The target was a DUF2073 domain-containing protein from Archaea, possibly a single domain of it, and the binder was an antibody Fv.

Target sequence: MKIEIISEKVTRRLSSSDKVRMIIERVKGKSILVLEERLRPEEQAELIKETMLEIDFRDFNGIEVVTLNGEKKGGKITVVAPSDIVEVTREGDMISLMYVAGCIK

Starting antibody: VH: QVQLQESGPGLVKPSQTLSLSCTVSGGSISDSDYLWSWIRQYPGKGLEWIGYIYDGGRTNYNPSLKSRITISQHTSENQFSLKLNSVTVADTAVYYCARLNYETKRGLDFAIWGQGTMVTVSS VL: QSVLTQPPSASGSPGQSVTISCTGTSSDGWIIILVSWYQHHPGKAPKLIISEASKRPSGVPDRFSGSKSGNTASLTVSGLQAEDEAEYYCSSIGLKGRAVFGGGTKLTVL

A model of the two together, with the target as the first chain:
């Protein structure tokens, strides 16, 4: 399992559809993504719809998404992870990642 | 016009398996734009999603019921079914089948419902 | 505990407006992004009245409107009529592809 940090410079050049496809491909490949942005409303809606298309209870059970929104420009981070491997939670100004019980590979 | 109709026994004894079918008319169970869903409601209580089946027999289930549920497609009969194992009085409800819109340019919503069938679990 | 919280009841007089809320228990707002609203008259099948938080399906009167802000979706019924007396449910599908329903709101037309 990888952690991939993708700069805003990279994601800003992607179309909304290409960004969503990239997120799903990487997370299906068992990566945890850290994006330096908050997803736009249309991207959030598309992510839900496209994630649903990929769900297979044997292989991919959806995603965890948590955004840490600062009051200022520089505080926006979105963490996306496969939900069958990692639980992602927000605790105030912190994002915590924990293994799902019984899932170690 | 697409229509859904539930069928099955109205009375089931505790510990048995509840089996229901939903017949699709005016459309095809194989239409990839849709998910085929079961939803239930206790009298005087709210709606509870049970699960759905789609594309090649893929399923998704309510976690609280997952260990007891099987949803299946029966393409030759244009039907899908629900089996719920080990029922108790708590499973007494009106059971609906519903079509979940899945088309990428439309919302994710239950636009078409069956009329519902009452299932009572009683000895 | 329901992931989507609705008030158990709401009321208004004919011609008035009523707003019913649907609030996610998570603070991130993801659960309400694709919220839908259903009208349910006892003894009948539920009827879809709002899709994707604010879209009104064909055949639904324009006095039904939906909106969202933060972690709350809202259904507004304006110009209340006696036929609007029903149970109203919000529902959503989240990032795990699972549907949830709110607890429902009994709307009474006075």
């Amino acid at each position: 399992m990888k952690i991939e940090i993708i700069s805003e410079k990279v994601t800003r050049r992607l179309s909304s559809s290409d960004k969503v496809r990239m997120i799903i491909e990487r997370v299906k490949g068992k990566s945890i993504l850290v994006l330096e942005e908050r997803l736009r409303p249309e991207e959030q809606a598309e992510l839900i719809k496209e994630t649903m298309l990929e769900i297979d209870f044997r292989d991919f059970n959806g995603i965890e998404v948590v955004t840490l929104n600062g009051e200022k420009k520089g505080g926006k981070i979105t963490v996306v992870a496969p939900s069958d491997i990692v639980e992602v939670t927000r605790e105030g100004d912190m994002i915590s990642l924990m293994y799902v019980a019984g899932c170690i590979k | 016009q697409v229509q859904l109709q539930e069928s099955g026994p109205g009375l089931v004894k505790p510990s048995q398996t509840l089996s229901l079918s939903c017949t699709v008319s005016g459309g095809s169970i194989s239409d990839s734009d849709y998910l085929w869903s079961w939803i239930r409601q206790y009298p005087g209580k709210g709606l509870e999603w049970i699960g759905y089946i789609y594309d090649g027999g893929r399923t998704n289930y309510n976690p609280s019921l997952k260990s007891r549920i099987t949803i299946s497609q029966h393409t030759s009969e244009n039907q899908f079914s629900l089996k719920l194992n080990s029922v108790t009085v708590a499973d007494t409800a009106v059971y609906y089948c519903a079509r979940l819109n899945y088309e990428t340019k439309r919302g994710l919503d239950f636009a078409i419902w069956g009329q519902g069938t009452m299932v009572t679990v009683s000895s | 505990q329901s992931v989507l919280t609705q008030p158990p009841s709401a009321s208004g007089s004919p011609g008035q407006s009523v707003t019913i809320s649907c609030t996610g228990t998570s603070s991130d707002g993801w659960i309400i992004i694709l919220v839908s609203w259903y009208q349910h008259h006892p003894g009948k099948a539920p009827k879809l009245i709002i899709s994707e938080a604010s879209k009104r399906p064909s055949g639904v009167p324009d006095r039904f409107s939906g909106s969202k802000s933060g972690n709350t979706a809202s259904l507004t019924v304006s110009g209340l009529q006696a036929e609007d007396e029903a149970e109203y449910y919000c529902s959503s599908i989240g990032l795990k592809g699972r549907a949830v329903f709110g607890g429902g709101t009994k709307l009474t037309v006075l």

The site centred on a target helix running from Q44 to E54, along with the loop residue I55 and a strand containing I63, E64 and V65. The heavy chain gathered around the target's M52 and L53, while the light chain covered I48 and reached the strand. Residues are numbered sequentially along each chain, not by an antibody scheme.

All structures and effects on binding here came from computer prediction, not laboratory experiments. Each design added substitutions to the best sequence so far, called the parent sequence.

## Design 1: light-chain W30D and K96T

W30, in CDR-L1, lay against the target's L39, Q44, L47, I48 and V65. K96, in CDR-L3, formed a salt bridge with the target's E64 and touched S83. Introducing W30D and K96T was predicted to lower binding sharply.

No reliable pose emerged. Putting a charge on a hydrophobic patch and removing a salt bridge could each have hurt.

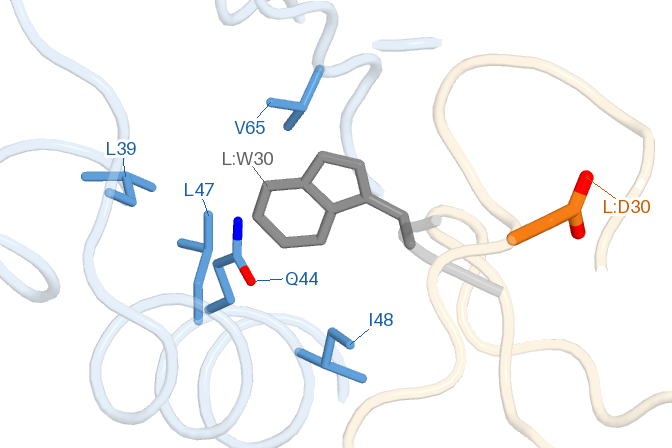
Light-chain W30D overlaid on the parent pose, with the old side chain gray, the new one orange, and target L39, Q44, L47, I48 and V65 blue. Throughout, dashed lines are the polar contacts of just the one model drawn; only those that persist from model to model count as bonds in the text.

## Design 2: heavy-chain L35V and light-chain G29N

L35, in CDR-H1, only grazed the target's M52, and G29, in CDR-L1, had no stable contact. With L35V and G29N, the model indicated a better binder, and this became the parent sequence.

V35 settled against M52, while N29 made no lasting contact. Heavy-chain Y54 and R58 gained hydrogen bonds to the backbone of the target's M52 and I55, respectively. The shorter valine may have let the heavy chain sit closer, though neither substitution was tried alone.

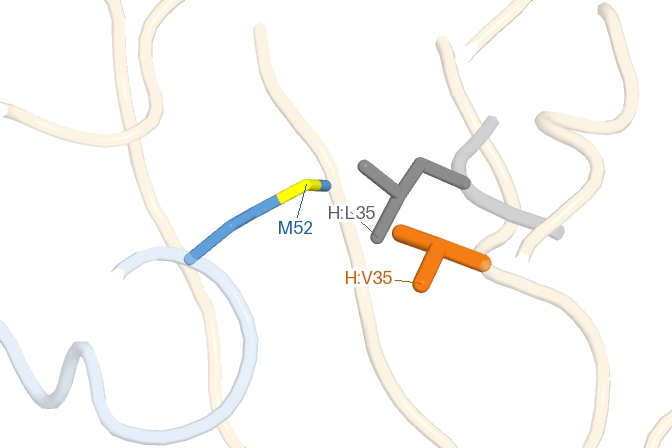
Heavy-chain L35V beside target M52.

## Design 3: heavy-chain L100Y and light-chain K96Y

L100, in CDR-H3, rested on the target's M52, and K96 still paired with its E64. The predicted affinity with L100Y and K96Y trailed far behind the parent's.

The complex could not be placed with confidence. Tyrosine may have crowded the space around M52, and, like threonine earlier, it could not replace the positive charge at light-chain 96.

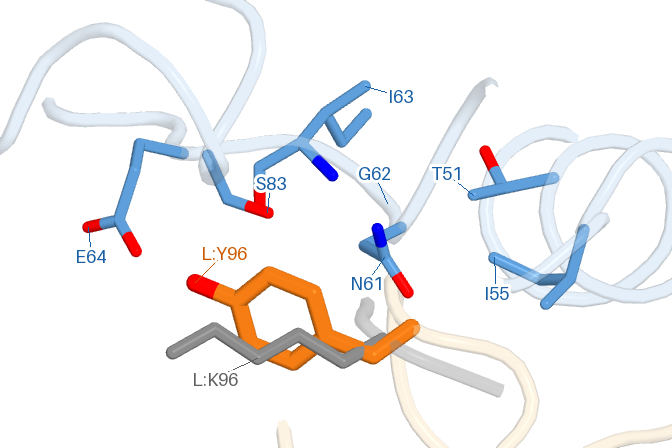
Light-chain K96Y overlaid on the parent pose, near target I63, E64 and S83.

## Design 4: light-chain G94R and L95Y

In CDR-L3, G94 brushed the target's I48. L95 lay against the target's I48, I63 and V65 and made a backbone-to-backbone hydrogen bond with I63. Introducing G94R and L95Y was expected to weaken binding greatly.

The model found no convincing arrangement. Arginine might not fit where glycine sat, or tyrosine's hydroxyl might have been unwelcome in this nonpolar groove.

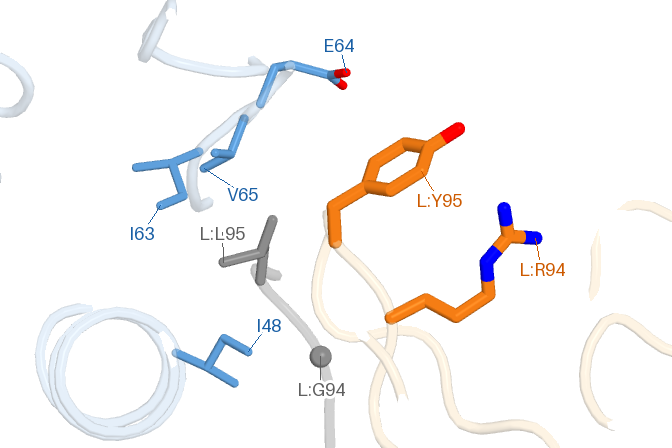
Light-chain G94R and L95Y near target I48, I63, E64 and V65.

## Design 5: heavy-chain K105D and light-chain I93W

K105, in CDR-H3, made glancing contact with the target's K49, and I93, in CDR-L3, leaned on M52. K105D with I93W came out as a much worse binder in the prediction.

Both new residues kept those contacts, but heavy-chain Y54 and R58 lost the hydrogen bonds gained in design 2. The bulky tryptophan may have disturbed the fit around M52, although the charge reversal could also have contributed.

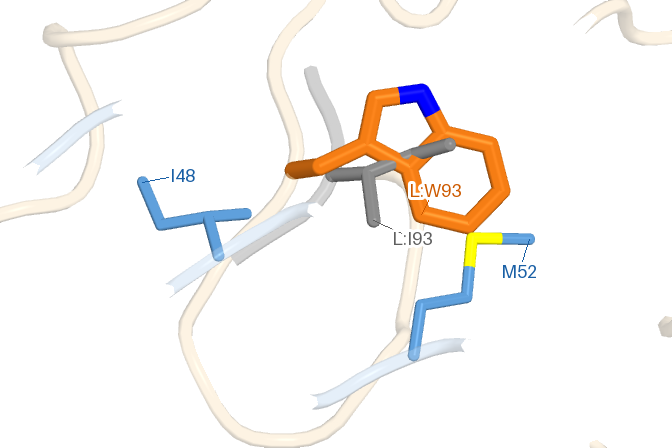
Light-chain I93W beside target I48 and M52.

## Design 6: light-chain E52V and G97F

E52, in CDR-L2, formed a salt bridge with the target's K49. G97, in CDR-L3, lay just within reach of the target's M52 and I55. The computed affinity with E52V and G97F fell far short of the parent's.

No dependable pose was found. Valine removed the lysine's charged partner, and phenylalanine probably needed more room than glycine had left.

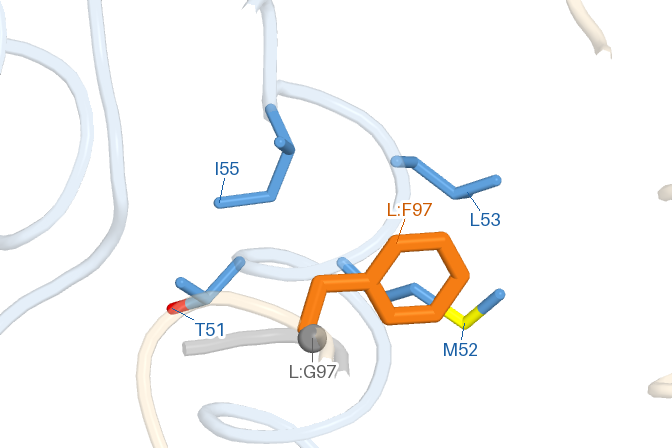
Light-chain G97F overlaid on the parent pose, near target T51, M52, L53 and I55.

## Design 7: heavy-chain V35F and light-chain I31D

V35 sat against the target's M52, while I31, in CDR-L1, had no persistent contact. Introducing V35F and I31D was predicted to raise binding, and both were carried forward.

F35 stayed on M52 and D31 remained uninvolved. Light-chain I33 reached the target's P41, though heavy-chain R58 and R106 each lost a hydrogen bond. Aromatic rings pair well with methionine, a plausible source of the gain. Since valine and phenylalanine both appeared in improvements, shape may have mattered more than size.

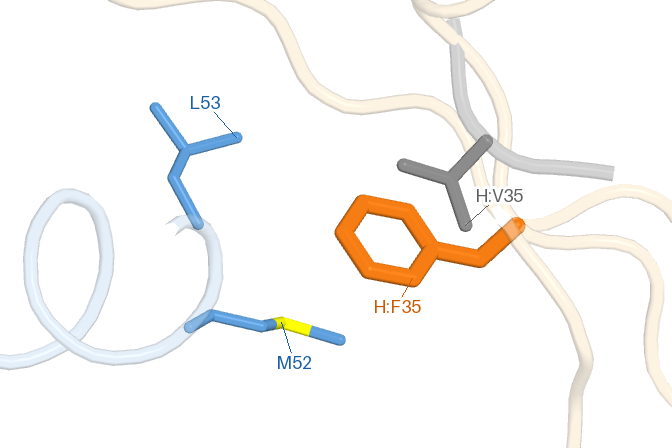
Heavy-chain V35F beside target M52 and L53.

## Design 8: light-chain I93F and G94E

I93 rested on the target's M52, and G94 skimmed I48. The model judged I93F with G94E a far worse binder.

F93 left M52, and both new residues only grazed I48. Neighbouring L95 lost its contact with the target's L47 and its backbone hydrogen bond to I63, suggesting that CDR-L3 had shifted. Glycine allows backbone shapes that other residues resist, which could explain this result and design 4.

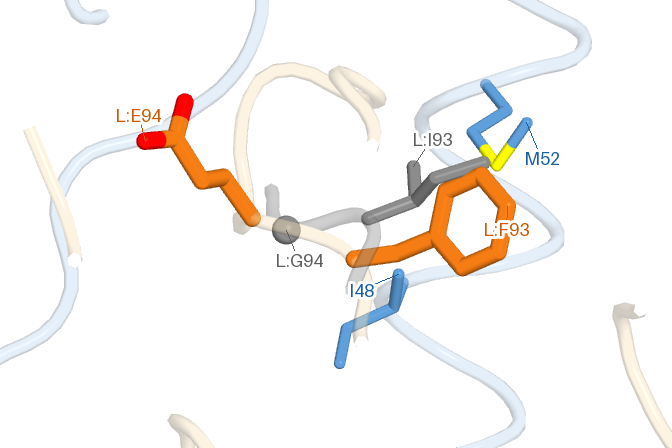
Light-chain I93F and G94E near target I48 and M52.

## Design 9: light-chain I33V and I93F

I33, in CDR-L1, touched the target's P41, Q44 and A45, while I93 met M52. The predicted affinity with I33V and I93F roughly equalled the parent's, and neither was kept.

V33 gave up P41, and light-chain E52 lost its salt bridge, while heavy-chain R106 regained a hydrogen bond to the target's K49. This time F93 stayed on M52. Its apparent tolerance pointed to G94E as the likelier problem in design 8.

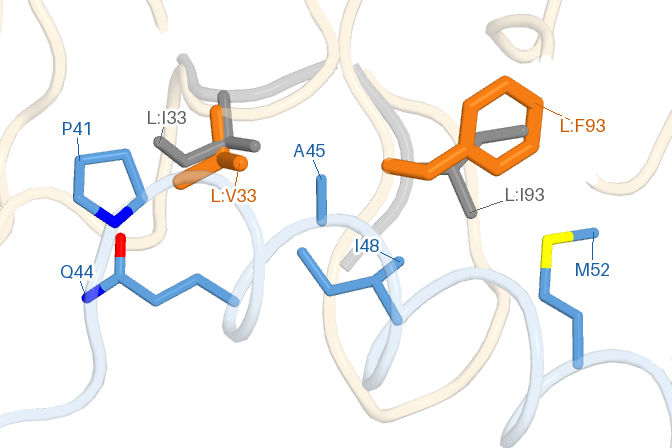
Light-chain I33V and I93F with target P41, Q44, A45, I48 and M52.

## Design 10: light-chain D28A and I33F

D28, in CDR-L1, hydrogen-bonded through its backbone to the target's Q44 and through its side chain to the backbone of T67. I33 covered the target's P41, Q44 and A45. Introducing D28A and I33F was predicted to reduce binding substantially.

A28 lost both bonds, while F33 touched the same residues as isoleucine. The missing polar anchor was the more visible explanation, but the larger ring may also have fitted poorly.

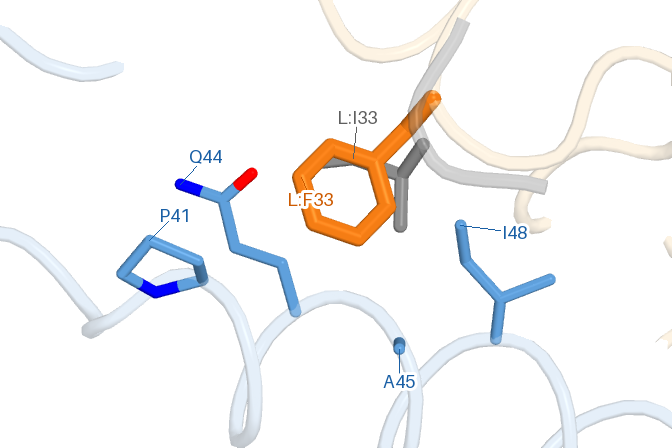
Light-chain I33F against target P41, Q44, A45 and I48.

## Design 11: heavy-chain F35Y and Y54K

F35 lay on the target's M52, and Y54, in CDR-H2, hydrogen-bonded to the backbone of M52 and I55. F35Y with Y54K was modelled as a roughly neutral change, so the parent sequence stayed.

Y35 kept its packing and added a hydrogen bond to the M52 backbone. K54 made no stable contact, and heavy-chain Y102 lost a hydrogen bond to the target's E50. The new hydroxyl may have offset these losses.

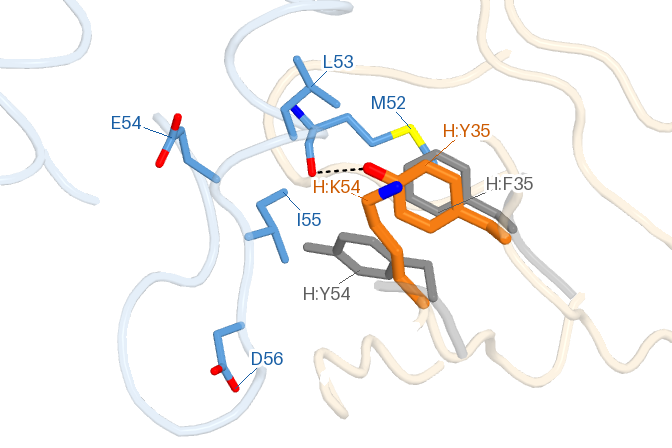
Heavy-chain F35Y and Y54K along target M52 to D56.

## Design 12: light-chain W30R and L95F

W30 covered the target's L39, Q44, L47, I48 and V65. L95 shared much of that patch and held the backbone bond to I63. The predicted affinity with W30R and L95F exceeded the parent's, making this the new parent sequence.

R30 only brushed the target's V65 and V66. F95 kept leucine's contacts and extended to Q44, plausibly filling space that tryptophan had vacated. Tryptophan was therefore dispensable in this pairing. Design 4's tyrosine, by contrast, had carried a hydroxyl, shared the patch with W30 and come with G94R.

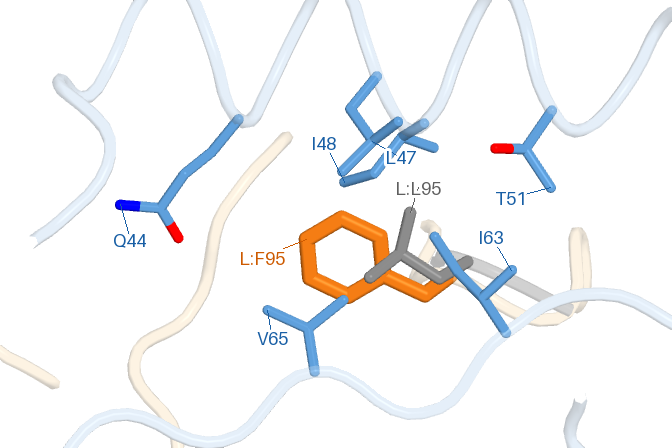
Light-chain L95F among target Q44, L47, I48, T51, I63 and V65.

## Design 13: heavy-chain Y54G and light-chain D31T

Y54 now lay against the target's L53, and D31 had no regular partner. Introducing Y54G and D31T was expected to lower binding.

Neither new residue made a lasting contact, and heavy-chain Y102 traded its hydrogen bond with the target's E50 for one to the K49 backbone. Uncovering L53 was a likely cost, perhaps masked by Y35 when lysine replaced Y54 in design 11.

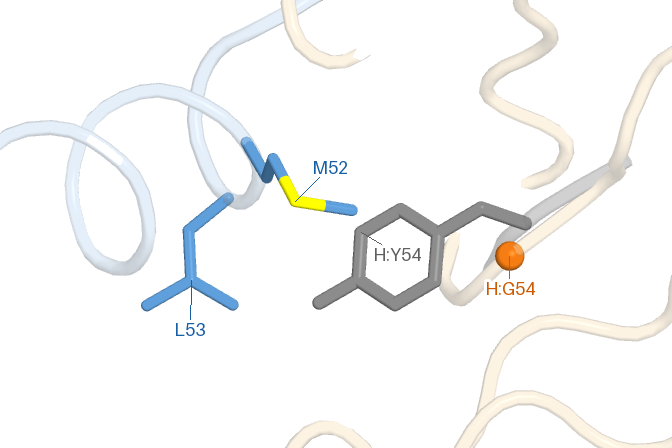
Heavy-chain Y54G beside target M52 and L53.

## Design 14: heavy-chain Y54G and light-chain G97L

Y54 covered the target's L53, while G97 just reached M52 and I55. Y54G with G97L gave a much worse predicted binder.

G54 again made no stable contact. L97 pressed against the target's T51, M52 and I55, but heavy-chain R58 and Y102 lost their hydrogen bonds to the target's L53 and E50. The steeper drop than in design 13 suggested that leucine wedged the interface out of position.

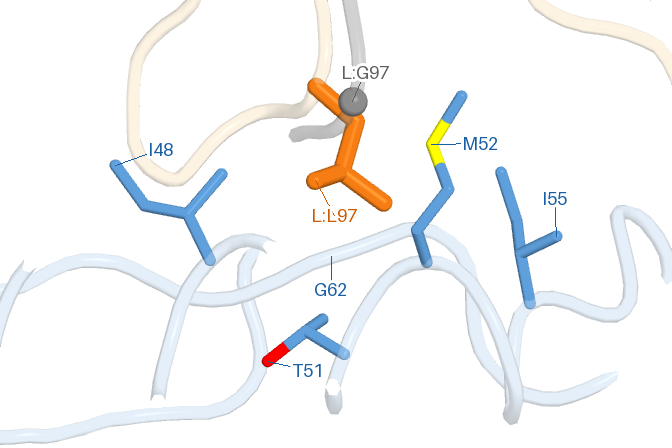
Light-chain G97L near target I48, T51, M52, I55 and G62.

## Design 15: heavy-chain Y102E and light-chain G97V

Y102, in CDR-H3, lay across the target's K49 and L53 and hydrogen-bonded to E50. G97 sat at the edge of M52 and I55. The computed affinity with Y102E and G97V was far below the parent's.

E102 lost its hold, possibly repelled by the target's E50. V97 met the target's I48, T51 and M52, but the light chain lost the E52 salt bridge and the F95 backbone bond. As with leucine, new contacts at position 97 seemed to displace more useful ones.

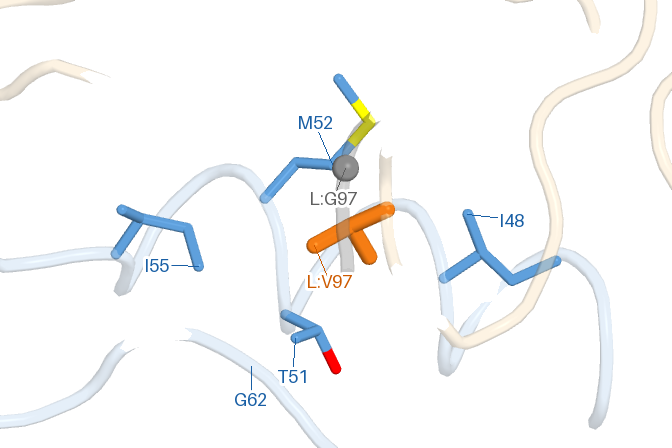
Light-chain G97V near target I48, T51, M52, I55 and G62.

## The best design and what the target wants

Design 12 was the best overall, with a confidently modelled interface and far better predicted binding than the start. It carried heavy-chain L35F and light-chain G29N, W30R, I31D and L95F.

Final antibody: VH: QVQLQESGPGLVKPSQTLSLSCTVSGGSISDSDYFWSWIRQYPGKGLEWIGYIYDGGRTNYNPSLKSRITISQHTSENQFSLKLNSVTVADTAVYYCARLNYETKRGLDFAIWGQGTMVTVSS VL: QSVLTQPPSASGSPGQSVTISCTGTSSDNRDIILVSWYQHHPGKAPKLIISEASKRPSGVPDRFSGSKSGNTASLTVSGLQAEDEAEYYCSSIGFKGRAVFGGGTKLTVL

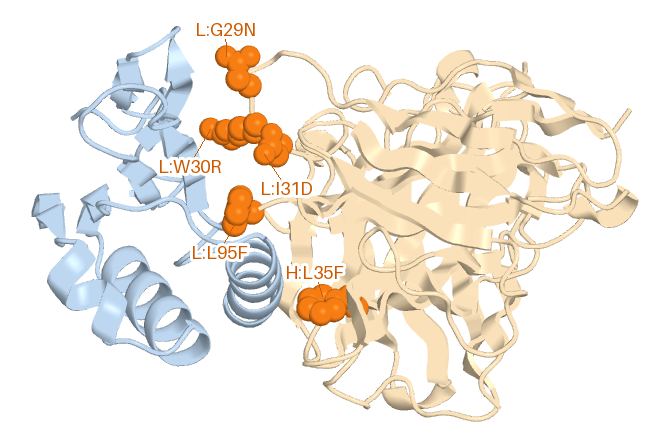
The final complex, with the target pale blue, the binder pale orange and side chains that differ from the start as orange spheres.

The predictions favored hydrophobic cover for two target patches. Around M52 and L53, they favored an aromatic ring at heavy-chain 35, supported by heavy-chain Y52, Y54, Y102 and L108. Around L47, I48, I63 and V65, they favored light-chain F95 paired with R30, with the aliphatic light-chain I33 and L34 along the helix.

Polar contacts framed these patches. The best design kept light-chain E52 opposite the target's K49 and light-chain K96 opposite E64. It also kept hydrogen bonds from heavy-chain R58 to the L53 backbone, heavy-chain Y102 to E50, and the light-chain F95 backbone to I63.

The predictions argued against replacing the light-chain glycines at 94 and 97, even when a side chain added contacts. Designs that removed light-chain D28, E52 or K96, or put tryptophan at light-chain 93 or tyrosine at heavy-chain 100, also fared poorly. Because substitutions always came in pairs, each of these preferences remains an inference.